Q: The target is the VirK protein from Burkholderiaceae: MVRKNSIVSSLVLSVAITSGTSFANANSSEGAFLESAVMAGKDIRVILDLSRCIEHGTQIPGPAVRGSVRPDTFMILSDHSIAFSNTHFTVPADNKPVQEFMKYRANGDGKVEFQTMVLDPINFSVLRKNQYDCEVNKGVKFFW

The starting minibinder is: GLEELSENELIDLIFSLDDFLEEARERAAGASGEEAAAIMNSPDVRRARRLLEAAQQELKRRQ

Here is the predicted structure of the unmutated complex.
């Protein structure tokens, strides 16, 4: 019986499409899409504030960490999400050098997955991993 | 001006301006077409957009 809510689900999809316009499609220039900027070869800048993101699998805000990056290369995936990463060799507060990877995946619904991995600089073992759930214009912003 | 703000202060300003603009969009979404246009063309929203662009350009200048 009677889960004809599937037909109503079509209407909900229509509402989700309308809500998608309120999800601030990854843009800094009023309505511009990140995918279009990538395809046009724009000089895309990224800022993040992890305290505006959620630690993955929880409802806990991330730490008060802010940063900016200028990615060299973006990958547009088959589902139209956009992936990019950066690495740097850094010295944390404990003065033991590490290699740090940061990996971003910007989905079409305005969600941004952000992962960090801290590696031993000699043998590349994973010392720490973190994952954060961010939203465009809430904790990760793209502009060009 | 914006050139006196630290990188962290600029990032905080940009996200705060985004919060303000998102709130304006939410109010406009609940209003009629004419009222929505008035909200999105208000002096405060226009000023926030200009400041947001200026803050982004200052970050780009530093990079």
């Amino acid at each position: 019986m009677v889960r004809k809510n599937s037909i109503v689900s079509s209407l909900v999809l229509s509402v989700a499409i309308t809500s998608g316009t309120s999800f601030a499609n990854a843009n800094s220039s009023e309505g511009a899409f990140l995918e279009s900027a990538v395809m046009a070869g724009k000089d895309i800048r990224v800022i993040l504030d992890l305290s505006r993101c959620i630690e993955h699998g929880t409802q806990i805000p991330g730490p008060a960490v802010r940063g900016s990056v200028r990615p060299d290369t973006f990958m547009i995936l088959s589902d139209h999400s956009i992936a990019f990463s950066n690495t740097h060799f850094t010295v944390p507060a404990d003065n033991k050098p590490v290699q740090e990877f940061m990996k971003y995946r910007a989905n079409g619904d305005g969600k941004v997955e952000f992962q960090t991995m801290v590696l031993d600089p000699i043998n590349f073992s994973v010392l720490r991993k973190n994952q954060y759930d961010c939203e465009v214009n809430k904790g990760v912003k793209f502009f060009w | 001006g914006l050139e006196e703000l630290s990188e962290n202060e600029l990032i905080d300003l940009i996200f705060s301006l985004d919060d303000f603009l998102e709130e304006a969009r939410e109010r406009a979404a609940g209003a009629s077409g004419e009222e929505a246009a008035a909200i999105m063309n208000s002096p405060d929203v226009r000023r926030a957009r200009r400041l947001l662009e200026a803050a982004q350009q200052e970050l780009k200048r530093r990079q």

A: All structures and binding outcomes here are predicted from modelled complexes, not measured.

Q: Does changing the binder with E7R, I11Q and F15E together impair binding?

A: Yes, predicted binding is severely impaired, and no reliable complex emerges. In the binder's first helix, Glu7 hydrogen-bonds to target Ser68, Ile11 rests on target Ile47, Arg66 and Gly67, and Phe15 fills a site lined by target Ile47, Leu48, Asp49, Arg52 and Asn137 through Lys141. Losing two hydrophobic side chains probably hurts, but the three effects cannot be separated.

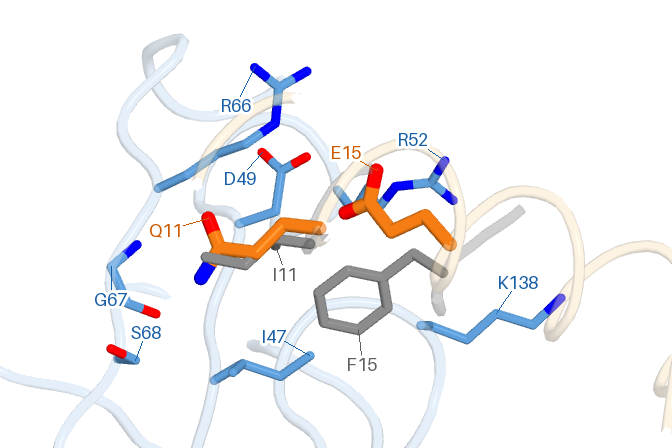
F15E and I11Q overlaid on the earlier pose near target Ile47, Arg52 and Arg66, with old side chains gray, new ones orange and target residues blue. Throughout, dashed lines are the polar contacts of just the one model drawn; the text goes by what most predictions agree on, which may be fewer bonds.

Q: Does D18Q cost us anything?

A: Yes, a great deal of predicted binding is lost, with no dependable pose. Binder Asp18 lies against target Asn137 and forms a salt bridge with target Lys141. Neutral glutamine would leave that lysine without its charged partner.

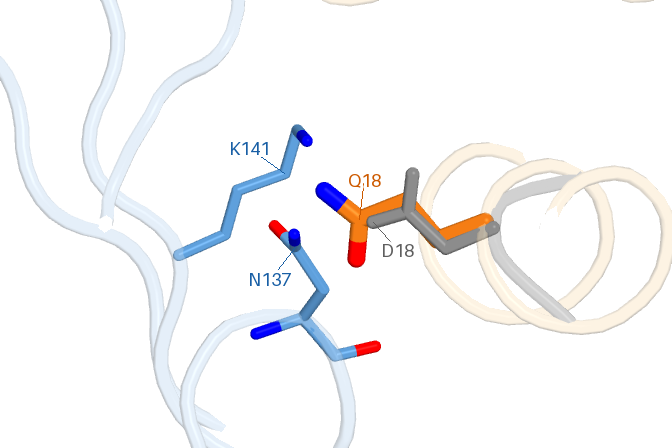
D18Q overlaid on the earlier pose beside target Asn137 and Lys141.

Q: Rate D18Q combined with E22D and Q56E as positive, negative or null for affinity.

A: Positive, by the predictions, and this becomes the parent sequence for the next step. Binder Gln18 still touches target Asn137 and Lys141. Position 22, which only grazed target Lys138, now forms a salt bridge with it. Glu56, in the binder's third helix, stays against target Phe143 and adds a salt bridge to target Lys141. That may replace the pairing Asp18 supplied, though neither added change is tested alone.

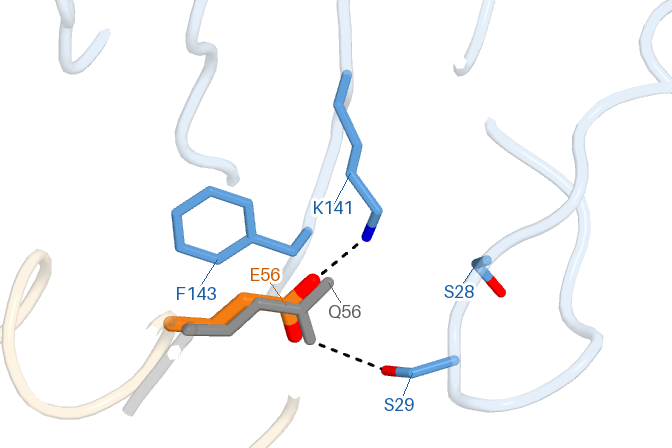
Q56E with target Lys141 and Phe143.

Q: Does N8F push affinity up or down?

A: Sharply down, in the model, with no convincing complex. Binder Asn8 sits against target Arg66, where a small polar side chain may fit better than an aromatic ring.

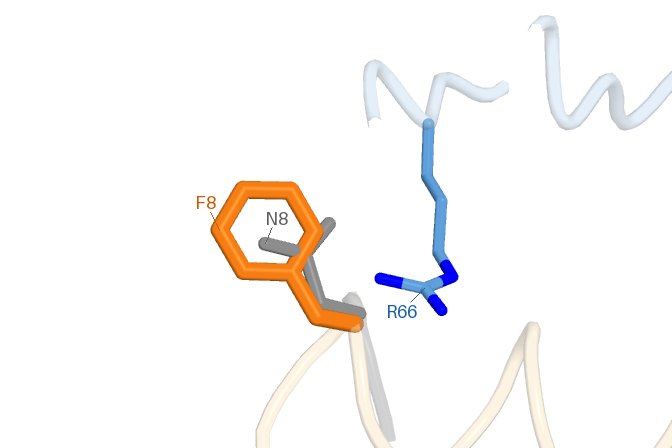
N8F overlaid on the earlier pose beside target Arg66.

Q: Does I11Y impair binding?

A: Yes, predicted binding suffers badly, and the placement becomes uncertain. Binder Ile11 nestles against target Ile47, Arg66 and Gly67. Tyrosine is longer and carries a hydroxyl, so it probably suits that close fit poorly.

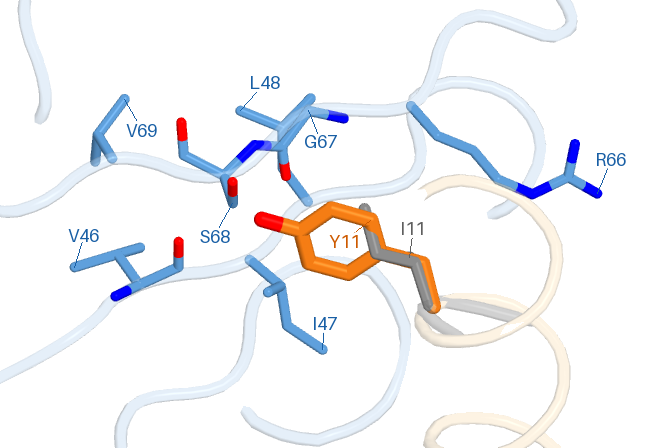
I11Y overlaid on the earlier pose near target Ile47, Arg66 and Gly67.

Q: Is there any cost to L21I?

A: No, it gains predicted binding and joins the parent sequence. Neither side chain at this first-helix position makes lasting contact with the target. Elsewhere, binder Asp12 gains a salt bridge to target Arg52 and packing against target Arg66, so any benefit appears indirect.

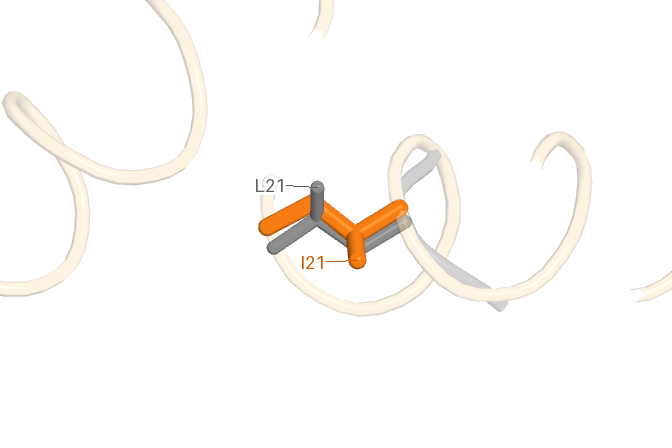
L21I, with the old binder overlaid on the new pose and no target residue close enough to draw.

Q: How would you rate L59F for affinity?

A: Null, most likely, in the prediction, so the parent sequence stands. In the binder's third helix, Leu59 touches target Phe143, and phenylalanine also reaches target Ile47 and Ser68. But the binder shifts, losing the links from its Glu7, Ile11 and Asp12 to the target's Ser68 backbone, Gly67 and Arg52, respectively. Gains and losses seem to cancel.

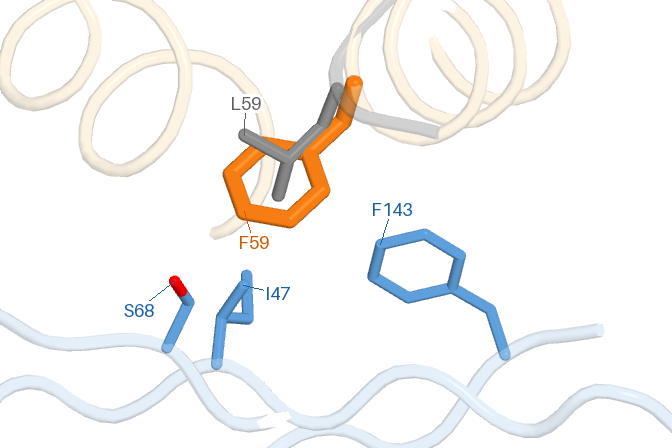
L59F with target Ile47, Ser68 and Phe143.

Q: I'd welcome your opinion on which way N8W moves affinity.

A: Far down, as modelled, without a trustworthy pose. In the current parent sequence, Asn8 both touches and hydrogen-bonds to target Arg66. Tryptophan fares like phenylalanine, suggesting that bulky rings cannot stand in for the small amide.

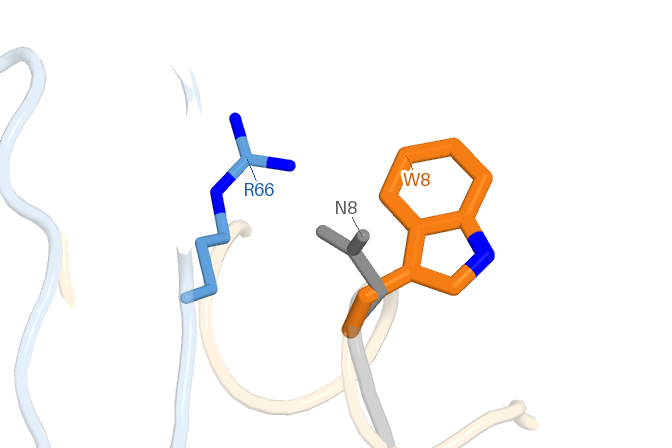
N8W overlaid on the earlier pose beside target Arg66.

Q: Do F15M, D19I and R49W together impair binding?

A: Yes, heavily in the prediction, which finds no reliable arrangement. The changes remove the binder's Phe15 ring and its Asp19 salt bridge to target Arg52. Binder Arg49, in the third helix, has no stable target contact to lose. The first two are plausible causes, but this step cannot apportion the blame.

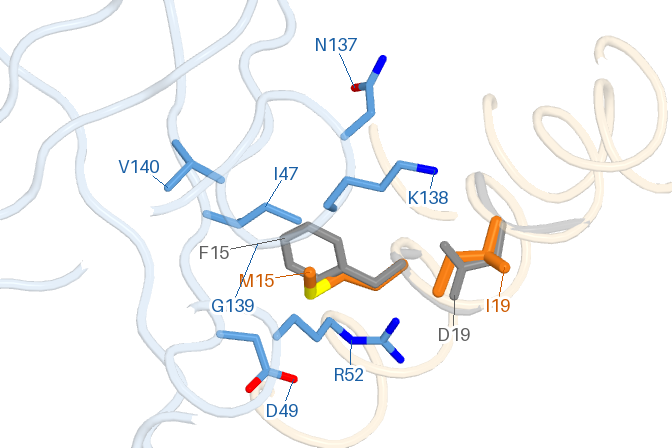
F15M and D19I overlaid on the earlier pose near target Ile47, Arg52 and Lys138.

Q: Does F15Y cost us anything?

A: Yes, much of the predicted binding goes, along with any well-defined pose. Tyrosine adds only a hydroxyl to binder Phe15, but the site between target Ile47 and the stretch from Asn137 to Lys141 may offer it neither room nor a partner.

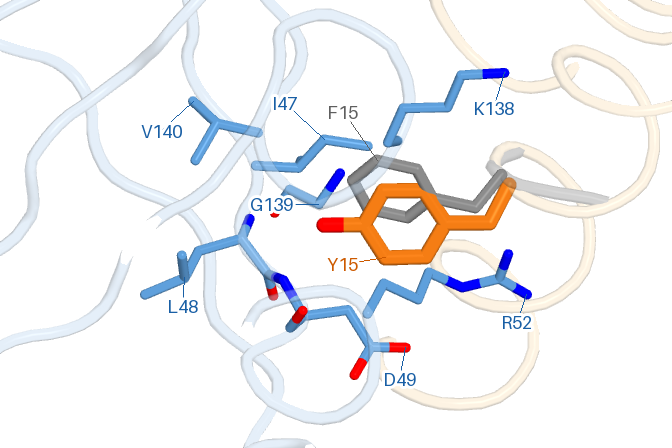
F15Y overlaid on the earlier pose near target Ile47, Arg52 and Gly139.

Q: Rate F15M alone: positive, negative or null?

A: Strongly negative for predicted affinity. Of the ring's many target neighbours, methionine keeps only Arg52 and Lys141. The binder moves, and despite new contacts such as its Gln18 hydrogen bond to target Lys141, its Glu7, Asn8 and Ile11 each lose an interaction. A flexible chain apparently cannot fill the site as a flat ring does.

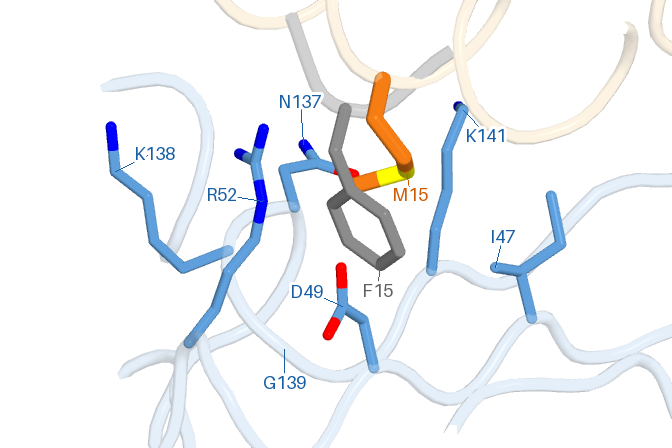
F15M with target Ile47, Arg52 and Lys141.

Q: Does K60E push affinity up or down?

A: Steeply down, by the predictions. Lys60, late in the binder's third helix, lies against target Arg45 and Phe143, with a backbone hydrogen bond to that arginine. Glutamate keeps only the Phe143 contact. Binder Gln63 also loses its hydrogen bonds to target Arg45 and Ser68, and binder Glu7 loses its bond to the target's Ser68 backbone.

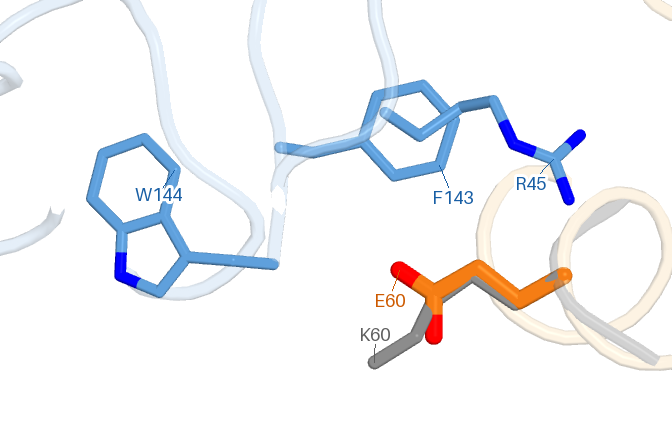
K60E near target Arg45 and Phe143, with the old binder overlaid on the new pose.

Q: Does K60D impair binding?

A: Yes, predicted binding is greatly impaired. Aspartate still touches target Phe143 and forms salt bridges with target Arg45 and Arg70, while binder Leu59 gains a backbone hydrogen bond to target Arg45. Yet binder Glu7 and Gln63 again lose hydrogen bonds. Both acids suggest that lysine's long chain, and the network around it, matter more here than matching charges.

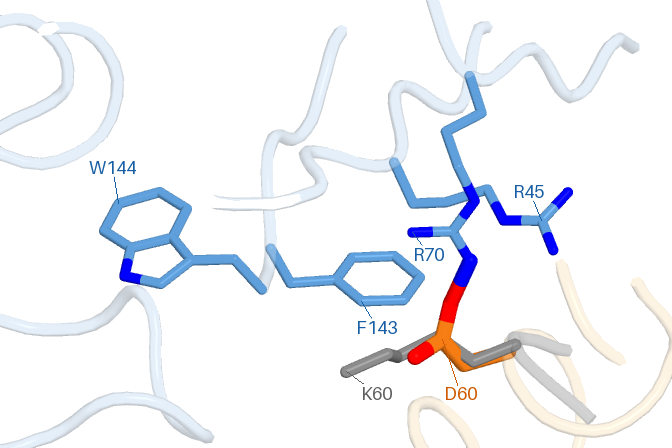
K60D with target Arg45, Arg70 and Phe143.

Q: Would F15W cost any binding?

A: Yes, the predicted loss is large. Tryptophan touches the same target residues as phenylalanine, but the binder shifts. Its Asn8 and Ile11 come off target Arg66, and its Glu7 loses the bond to the target's Ser68 backbone. The bigger ring probably displaces the helix, and new contacts with target Lys141 and Asp43 do not compensate.

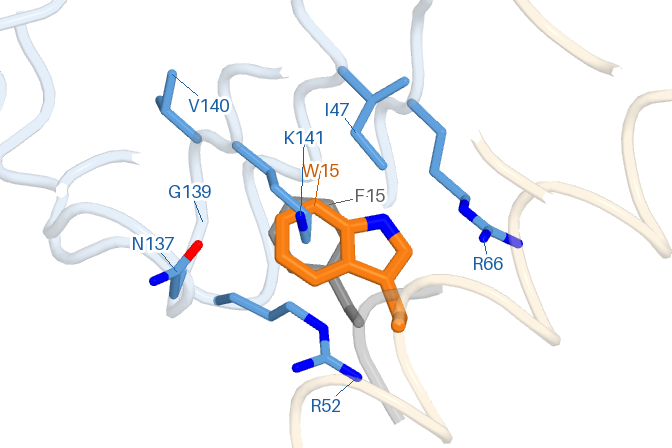
F15W with target Ile47, Arg52, Arg66 and Lys141.

Q: How does L51Q rate for affinity?

A: Positive in the model, so it enters the parent sequence. This third-helix position has no persistent target contact before or after, and binder Asp12 actually loses its salt bridge to target Arg52. The contacts do not explain the gain.

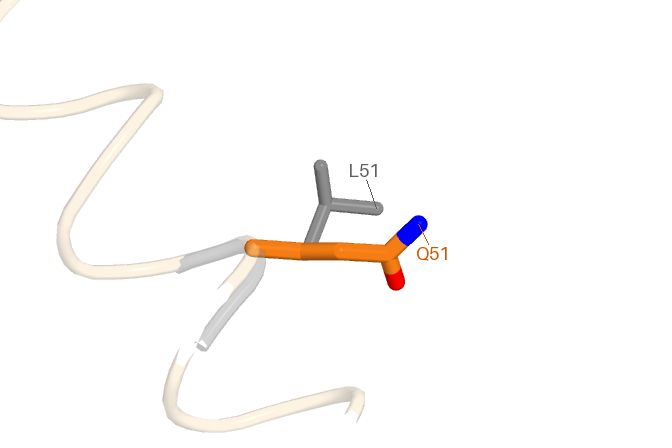
L51Q, with no target residue close enough to draw.

Q: On this parent sequence, does L59F move affinity up or down?

A: Neither direction, the prediction suggests, so Leu59 stays. The ring again adds target Ile47 and Ser68 to the contact with Phe143, while binder Ile11 leaves target Gly67 and binder Gln63 loses its hydrogen bond to target Ser68.

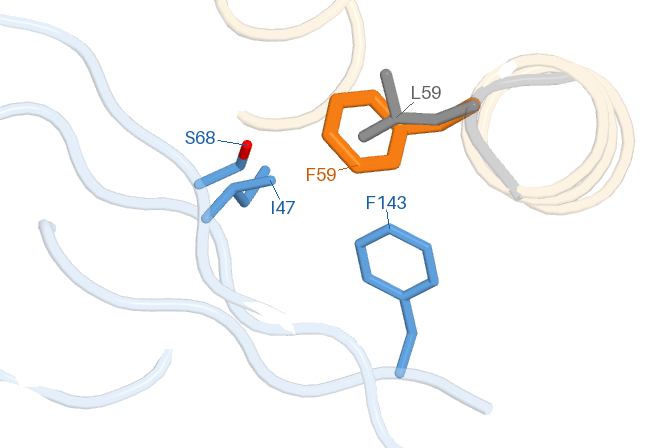
L59F near target Ile47, Ser68 and Phe143, with the old binder overlaid on the new pose.

Q: Which design is best overall?

A: The one carrying D18Q, L21I, E22D, L51Q and Q56E, which has a confidently modelled interface and is predicted to bind far better than the start: GLEELSENELIDLIFSLQDFIDEARERAAGASGEEAAAIMNSPDVRRARRQLEAAEQELKRRQ

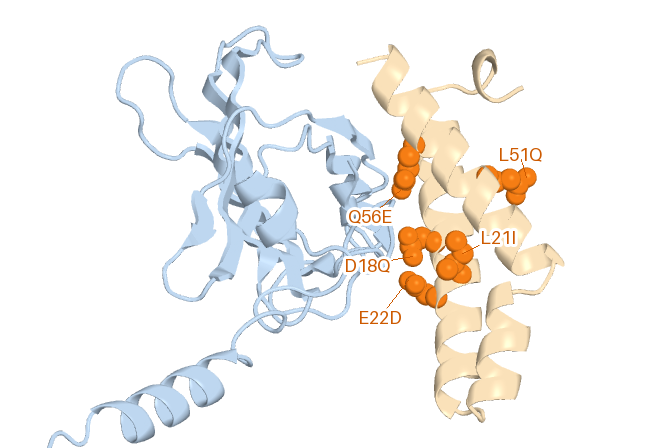
The final complex, with the target pale blue, the binder pale orange and the changed side chains as orange spheres.

Q: What does this target want from a binder?

A: The predictions favor a first helix anchored by Phe15, where smaller, larger and more polar replacements all fare much worse. Beside it, they favor compact, hydrophobic Ile11 against target Ile47 and small, polar Asn8 against target Arg66, with aromatic rings avoided at both.

Around that core, the favored design pairs binder Asp12, Asp19, Asp22 and Glu56 with target Arg66, Arg52, Lys138 and Lys141, respectively. Target Lys141 seems to need an acidic partner, from either binder position 18 or 56.

In the third helix, leucine suffices at 59 against target Phe143. Lysine is preferred to an acid at 60, preserving the hydrogen bonds of binder Gln63 and Glu7 around target Arg45 and Ser68. Away from the interface, binder Ile21 and Gln51 are favored for unclear reasons. Extra contacts bring no predicted gain here when they disrupt those already in place.